Researcher: The target is N(4)-acetylcytidine amidohydrolase from Yersinia pseudotuberculosis serotype IB.

Its sequence: MNREITFFGRFEADILADRKTITIRDSSESDFRSGEVLRVCRNEDGVFFCHIKVKSVTPVTLDGLSERHAEQENMSLDELKKVIKAIYPGLDRFYVIEFTRC

The starting nanobody: QVQLQESGGGLVQAGGSLRLSCTTSGFTFIGYLLSWFRQAPGEEREFVGAIGVLFDYTDYADSVKGRFTISRDNAKNTFYLQMNSLKTEDTAVYYCAAKGLKDQRSYRGYDYWGQGTQVTVSS

This is the structural model for those sequences.
Amino acid sequence: MNREITFFGRFEADILADRKTITIRDSSESDFRSGEVLRVCRNEDGVFFCHIKVKSVTPVTLDGLSERHAEQENMSLDELKKVIKAIYPGLDRFYVIEFTRC
Amino acid sequence: QVQLQESGGGLVQAGGSLRLSCTTSGFTFIGYLLSWFRQAPGEEREFVGAIGVLFDYTDYADSVKGRFTISRDNAKNTFYLQMNSLKTEDTAVYYCAAKGLKDQRSYRGYDYWGQGTQVTVSS
Repeated sequence: MNREITFFGRFEADILADRKTITIRDSSESDFRSGEVLRVCRNEDGVFFCHIKVKSVTPVTLDGLSERHAEQENMSLDELKKVIKAIYPGLDRFYVIEFTRC
Repeated sequence: QVQLQESGGGLVQAGGSLRLSCTTSGFTFIGYLLSWFRQAPGEEREFVGAIGVLFDYTDYADSVKGRFTISRDNAKNTFYLQMNSLKTEDTAVYYCAAKGLKDQRSYRGYDYWGQGTQVTVSS
């Protein structure tokens, strides 16, 4: 059975349309491996909606986030940093999980 | 200590409207997903809808889409479920729930729940 990952429902359309191709997570979700296929479920209710294949998992700090990361997240860099700070208050070590829909 | 409490439940005729409130304490809304669930007798608890303050986003189960609206009042630490065009199948105990946004590995349900409020829709 493939491991799971959740996304908030607002991102479902972006993931299915390949507009969102990364997610930024803390160390508790940093052990995915390149080539691994994950089951993607909605955070709100656990409903499955697609599979993704992990391309890479790369460490990053908050200040190391770039306009490229923001583009891959389908949001502005300012919004991206605000979102990460709100989800993970007080943390500065993150991991960029790059993926393709499969 | 996080607390959630529902109010506004009651008896209403089919086609009618009702607004539920969830009064919260012990957290700020921006870091949380705020949701409504319901459970009819003999059924599993089911998702009704959610509001994500951080993302300015609402989402609804198909069975209530177009009839129910979730909103919030940050100053009152309260979020709401407006239920219009009620049907007898909407009869259930309604629960508000909240979870923090940080653990996204797998679905775990919600960290905090209210005690529930009964909504009964008569034909």

Where is the site?

Modeller: It spans the target's hydrophobic Phe8, Phe11, Val83 and Ile87, a strand around Thr6, and polar loops around Glu29 and Glu44. All structures and binding effects here are computed, not measured. Numbering is sequential along each chain, rather than by an antibody scheme.

Researcher: Take F55I+Q104L+Y107R. What do the original residues touch, and what happens?

Modeller: Binder Phe55 sits in the hydrophobic patch, Gln104 hydrogen-bonds to target Thr6, Glu29 and Tyr88, and Tyr107 rests on target Asp45 and Gly46. Predicted binding is far weaker. No reliable pose emerges, so the cause is unclear.

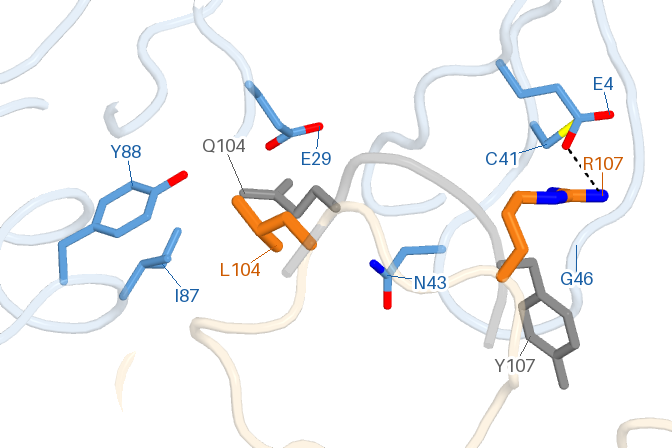
Q104L+Y107R near target Glu29, Gly46 and Tyr88, with old side chains gray, new ones orange and target residues blue. The close-ups each come from a single predicted structure, whose polar contacts are dashed; the description keeps to bonds found in a majority of the models.

Researcher: What about D59F+Y107Q? Besides replacing that tyrosine, it removes the binder's salt bridge to target Arg42.

Modeller: Predicted binding is about the same. Phe59 lies against target Arg42, while Gln107 makes no lasting contact. A new salt bridge from binder Arg108 to target Glu4 may compensate.

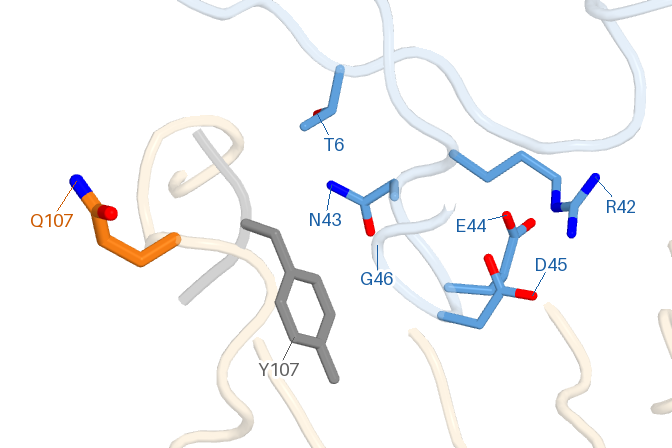
Y107Q beside target Asp45 and Gly46.

Researcher: Q104E+R105Y replaces the glutamine and its neighbour, which forms a salt bridge with target Asp31. The result?

Modeller: Much weaker predicted binding. Glu104 shifts toward target Asn43, and Tyr105 toward target Ile87 and Tyr88, suggesting that the binder's CDR3 loop loses its seating.

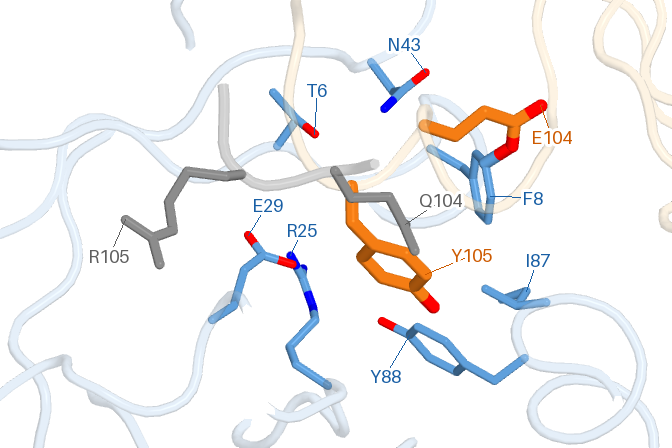
Q104E+R105Y near target Asn43 and Tyr88, with the old binder overlaid on the new pose.

Researcher: In L54I+T58A, binder Leu54 touches target Val83, Ala86 and Ile87, while Thr58 has no stable contact. How does it fare?

Modeller: Predicted binding is stronger, and this becomes the parent sequence. Ile54 meets target Lys82, Val83 and Ala86. Its branching may suit that helix, but an indirect effect of Ala58 is also possible.

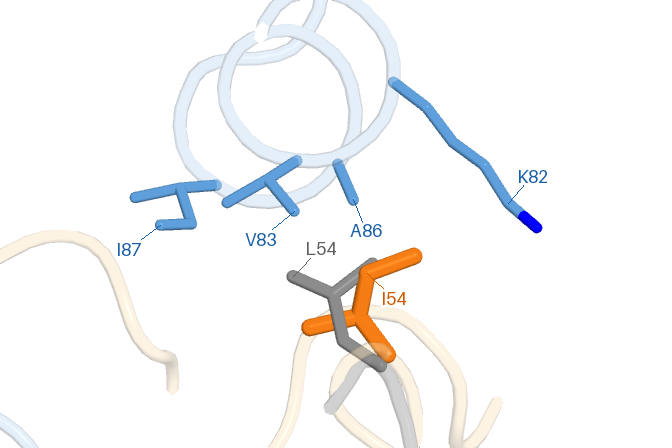
L54I against target Lys82, Val83, Ala86 and Ile87.

Researcher: And Q104R alone? The glutamine bonds to target Thr6 and Tyr88 and lies against Phe8 and Arg25.

Modeller: Binding is predicted to be weaker. Arginine keeps those contacts and bonds to the backbone of target Ile24, but repulsion from target Arg25 may offset that.

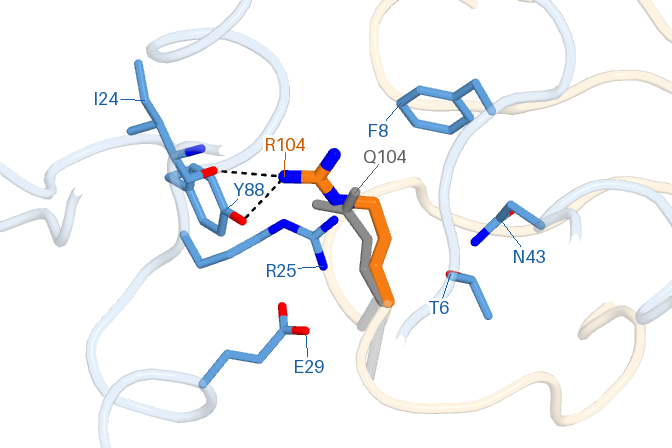
Q104R among target Thr6, Ile24, Arg25 and Tyr88.

Researcher: F55W+L101M alters two binder residues on the hydrophobic patch, where Leu101 touches target Phe8 and Ile87. Does it matter?

Modeller: Predicted binding hardly changes. Met101 keeps both contacts, and Trp55 retains target Phe8, Arg10 and Phe11 while losing Val83. Both probably preserve enough nonpolar coverage.

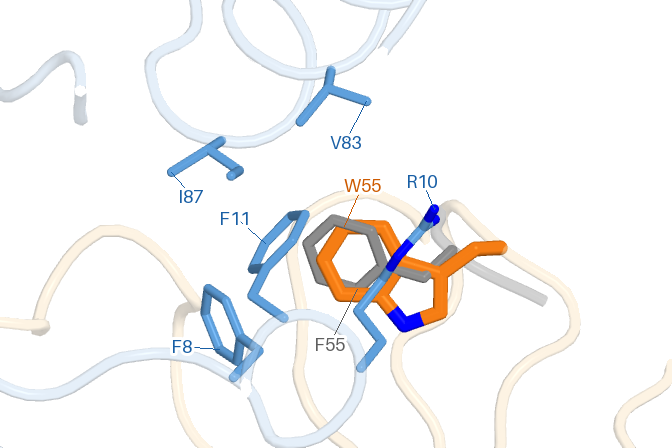
F55W beside target Phe8, Arg10 and Phe11.

Researcher: I54L+K102R restores the leucine at the helix and replaces a lysine resting on target Tyr88. What follows?

Modeller: Similar predicted binding. Leu54 regains target Ile87, and Arg102 adds a salt bridge to target Asp26. The cost of shedding water from those charges may cancel their attraction.

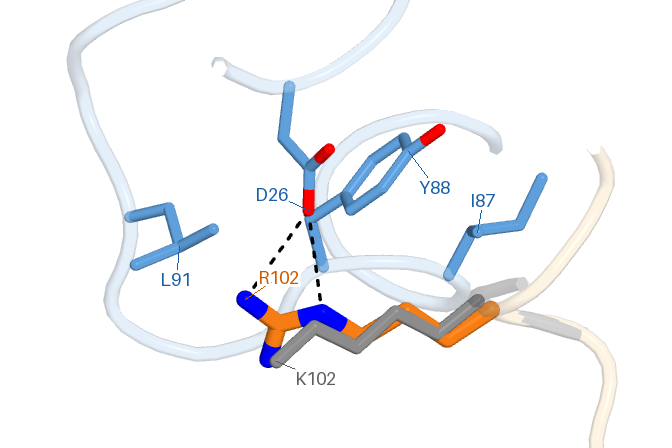
K102R near target Asp26, Tyr88 and Leu91.

Researcher: How about I30R+S106R? Binder Ile30 grazes target Ala86, and Ser106 sits against target Glu4.

Modeller: This variant's predicted binding is far weaker, with no dependable pose. Either arginine might be too bulky, but there are no contacts to judge by.

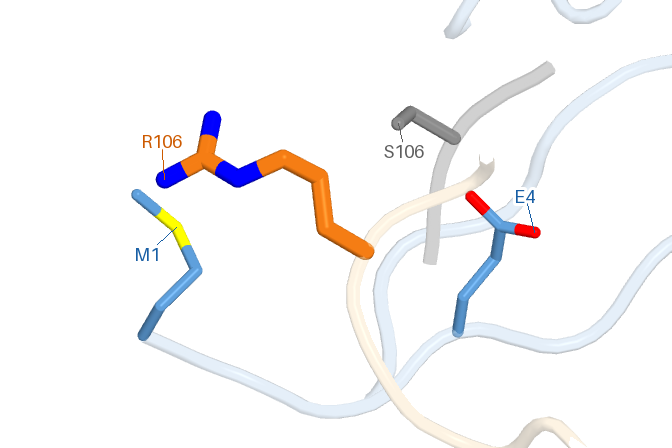
S106R near target Met1 and Glu4, with the old binder overlaid on the new pose.

Researcher: And S106R+Y107Q, where both original residues contact target Glu4?

Modeller: Predicted binding is again much weaker. Arg106 moves to target Ser28, Gln107 only brushes target Asn43, and binder Gln104 loses its backbone pairing with target Thr6. Since Y107Q is tolerated alongside D59F, Arg106 is the likelier cause.

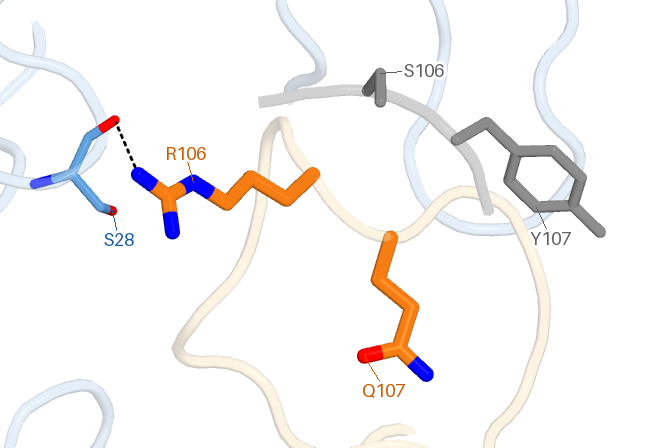
S106R+Y107Q near target Ser28, with the old binder overlaid on the new pose.

Researcher: L101A+Q104R changes two binder residues that lean on target Phe8. What is the effect?

Modeller: Far weaker predicted binding, in a different pose. Ala101 lands by target Ser28 and Glu29, and Arg104 scarcely reaches the target's N-terminus. Trimming the leucine may remove a hydrophobic anchor.

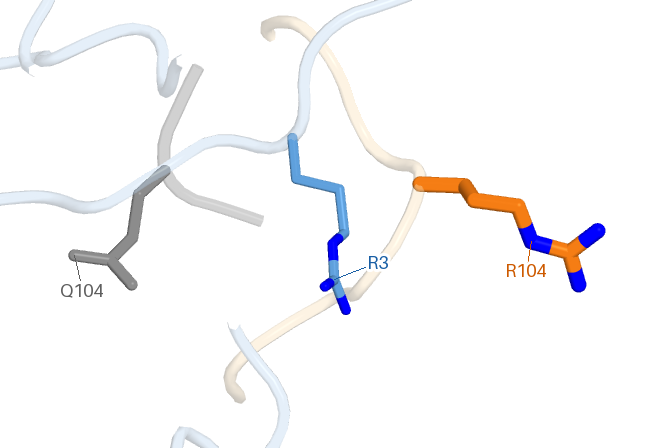
Q104R near target Arg3, with the old binder overlaid on the new pose.

Researcher: Consider K99R+D103N+Q104R. Alongside the glutamine, it replaces binder Lys99, which hydrogen-bonds to target Asn43, and Asp103, which skims it.

Modeller: Predicted binding comes out weaker. Arg99 and Asn103 both bond to target Asn43, but the lysine's packing and backbone bond are gone. That loss, or Arg104's charge beside target Arg25, could contribute.

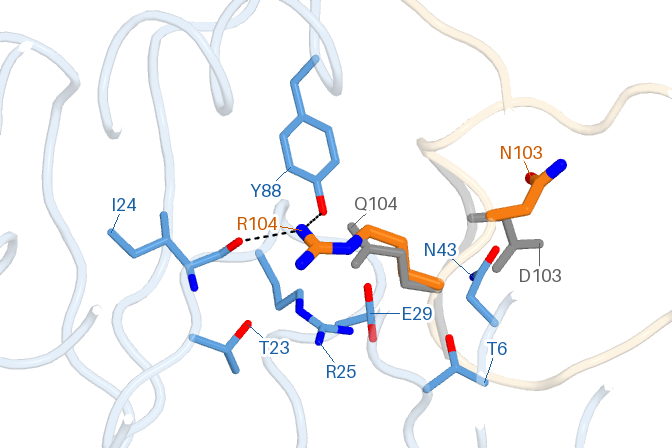
D103N+Q104R near target Thr6, Arg25 and Asn43.

Researcher: What of I54L+G100P+Y107F? Binder Ile54 touches the target helix, Gly100 has no steady partner, and Tyr107 contacts target Glu4, Asp45 and Gly46.

Modeller: Predicted binding is essentially unchanged. Leu54 stays on the helix, Pro100 finds no partner, and Phe107 keeps the tyrosine's contacts, so the hydroxyl seems dispensable.

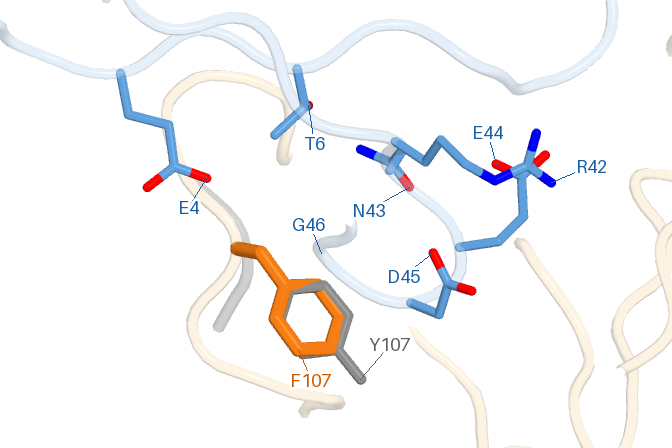
Y107F beside target Glu4, Asp45 and Gly46.

Researcher: And G100R, at that same noncontacting glycine?

Modeller: Predicted binding is slightly stronger, so it joins the parent sequence. Arg100 has no persistent target contact either, leaving the small gain unexplained.

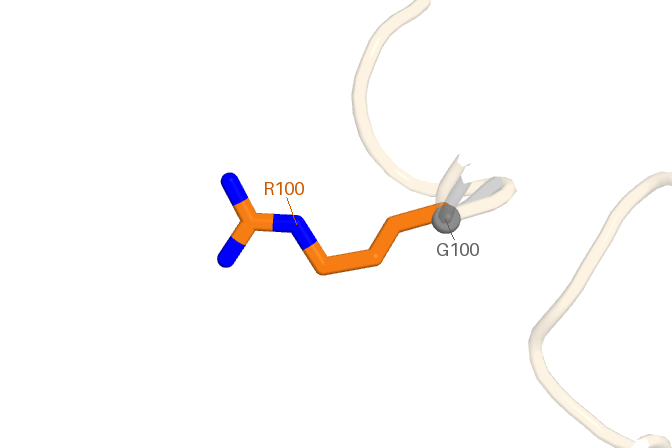
G100R, with no target residue close enough to draw.

Researcher: F55M replaces the ring lying against target Phe8, Arg10, Phe11 and Val83. How does it compare?

Modeller: It makes predicted binding far weaker. Met55 touches target Phe8 and Ile87 but loses Phe11 and Val83. With tryptophan tolerated, this patch appears to prefer a broad aromatic face.

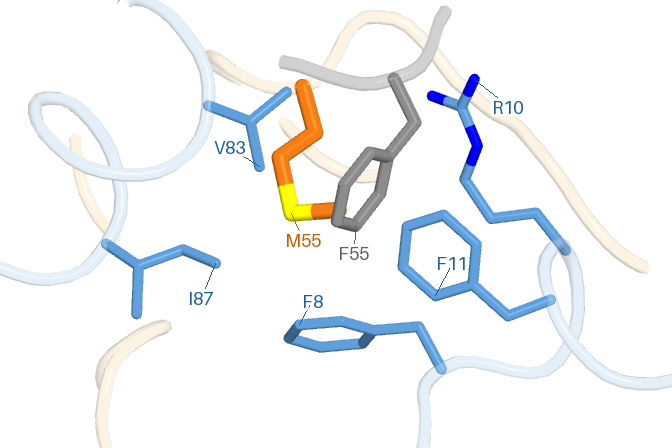
F55M among target Phe8, Phe11, Val83 and Ile87.

Researcher: In D103Y+R105Y, the aspartate's backbone bonds to target Asn43, and the arginine pairs with target Asp31. What happens?

Modeller: Predicted binding stays about level. Tyr103 reaches target Phe8, Arg25, Ile87 and Tyr88. Tyr105 still covers target Glu29 and Phe32 and hydrogen-bonds to Asp31, so a positive charge seems optional here.

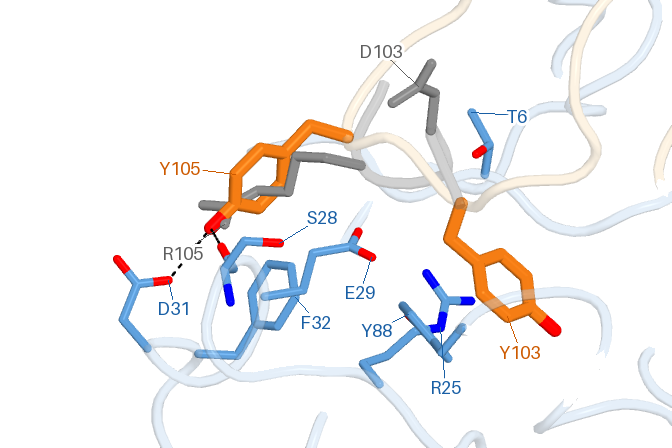
D103Y+R105Y near target Arg25, Asp31 and Phe32.

Researcher: D59K+R105L replaces the binder's salt-bridge partners for target Arg42 and Asp31. With what result?

Modeller: Little change in predicted binding. Lys59 lies along target Arg42, despite the like charge, and Glu44. Leu105 keeps target Glu29 and Phe32. Packing may matter more than these bridges.

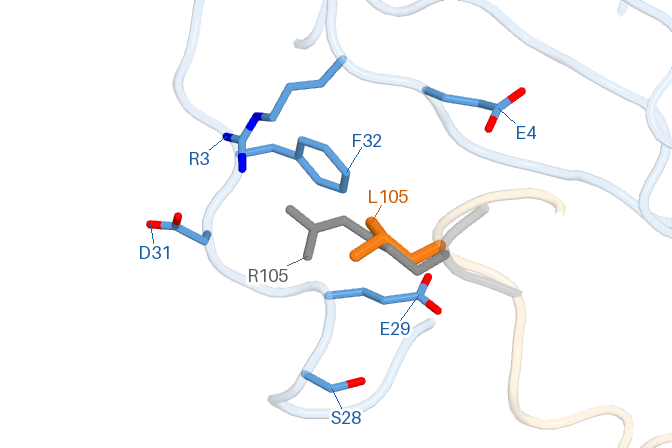
R105L beside target Glu29, Asp31 and Phe32.

Researcher: What about L101A+D111K? The leucine touches target Phe8 and Ile87, and the aspartate has no regular contact.

Modeller: Weaker binding is predicted. Ala101 keeps both partners but presumably covers them less fully. Lys111 stays off the target, though an indirect effect remains possible.

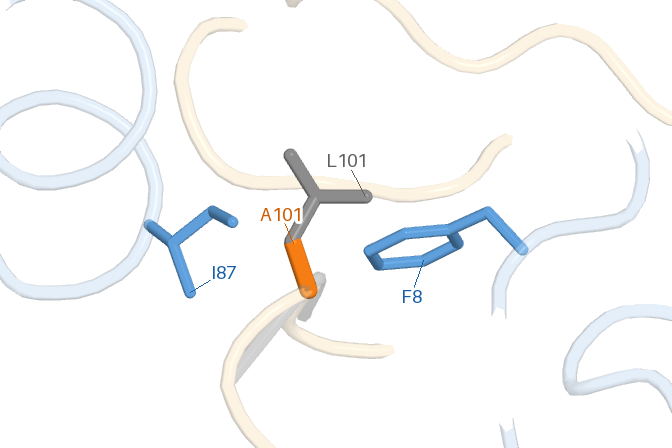
L101A against target Phe8 and Ile87.

Researcher: L33V+Q104I changes a leucine on target Glu44 and the glutamine bonded to target Thr6, Arg25 and Tyr88. How does it do?

Modeller: Predicted binding is much weaker. Val33 touches target Phe8 instead, and Ile104 loses the backbone pairing with target Thr6 and the bonds to Arg25 and Tyr88. Losing that polar network is a plausible cause, though neither substitution is isolated.

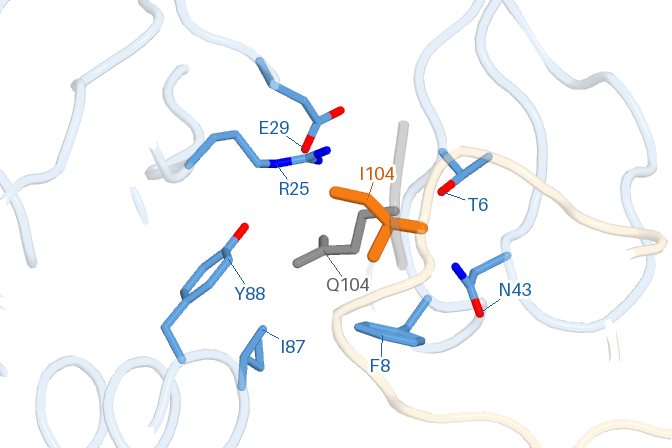
Q104I near target Thr6, Arg25 and Tyr88.

Researcher: And G52L+D103N+Q104R? Binder Gly52 has no steady contact, Asp103 bonds to target Asn43, and Gln104 holds that polar network.

Modeller: Predicted binding is stronger, making this the parent sequence. Leu52 reaches target Phe8, and Asn103 keeps target Asn43. Arg104 retains target Thr6 and Tyr88 and adds Ile24 and Ile87. It makes those same contacts in K99R+D103N+Q104R, so Leu52's added packing may be the difference, although no variant isolates it and Arg100 is now present too.

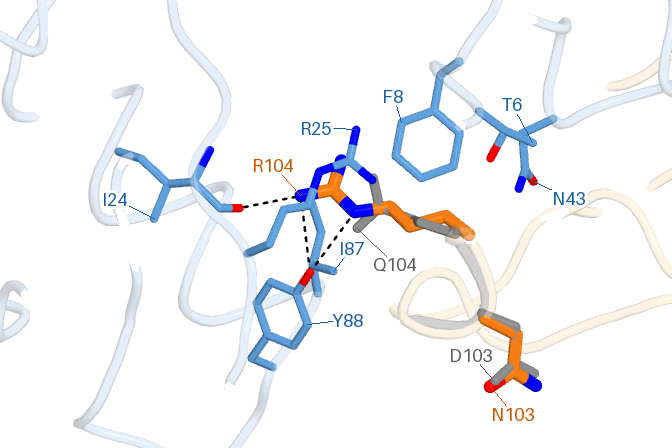
D103N+Q104R among target Thr6, Ile24, Asn43 and Ile87.

Researcher: Which design is best overall?

Modeller: The one carrying G52L+L54I+T58A+G100R+D103N+Q104R. Its predicted binding is far stronger than the starting nanobody's, with a confidently modelled interface.

Its sequence: QVQLQESGGGLVQAGGSLRLSCTTSGFTFIGYLLSWFRQAPGEEREFVGAILVIFDYADYADSVKGRFTISRDNAKNTFYLQMNSLKTEDTAVYYCAAKRLKNRRSYRGYDYWGQGTQVTVSS

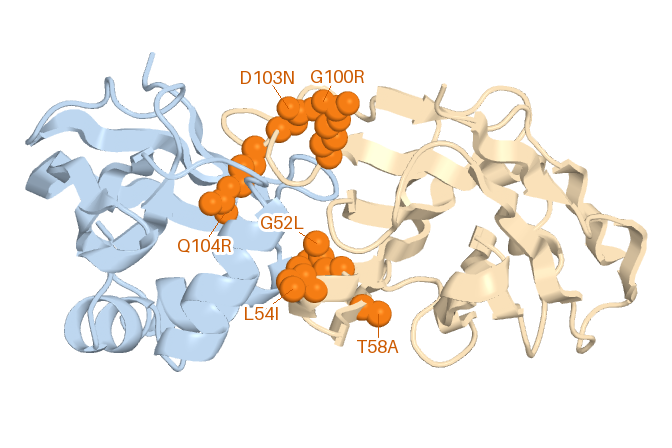
The final complex, with the target pale blue, the binder pale orange and changed side chains as orange spheres.

Researcher: What does this target want from a binder?

Modeller: The predictions favor nonpolar coverage of target Phe8 and the nearby helices: an aromatic ring at binder position 55 and sizeable hydrophobic side chains at 52, 54 and 101. Binder position 104 should pair with the backbone of target Thr6 and offer a long hydrogen-bond donor to Tyr88. Glutamine serves, while arginine is favored only in the combination containing Leu52. Binder positions 59, 103, 105 and 107 are more permissive, depending on their neighbours.

The predictions argue against losing the ring at binder position 55, shrinking 101 to alanine, placing aliphatic or acidic residues at 104, or putting arginine at 106, though most of that evidence comes from combined substitutions.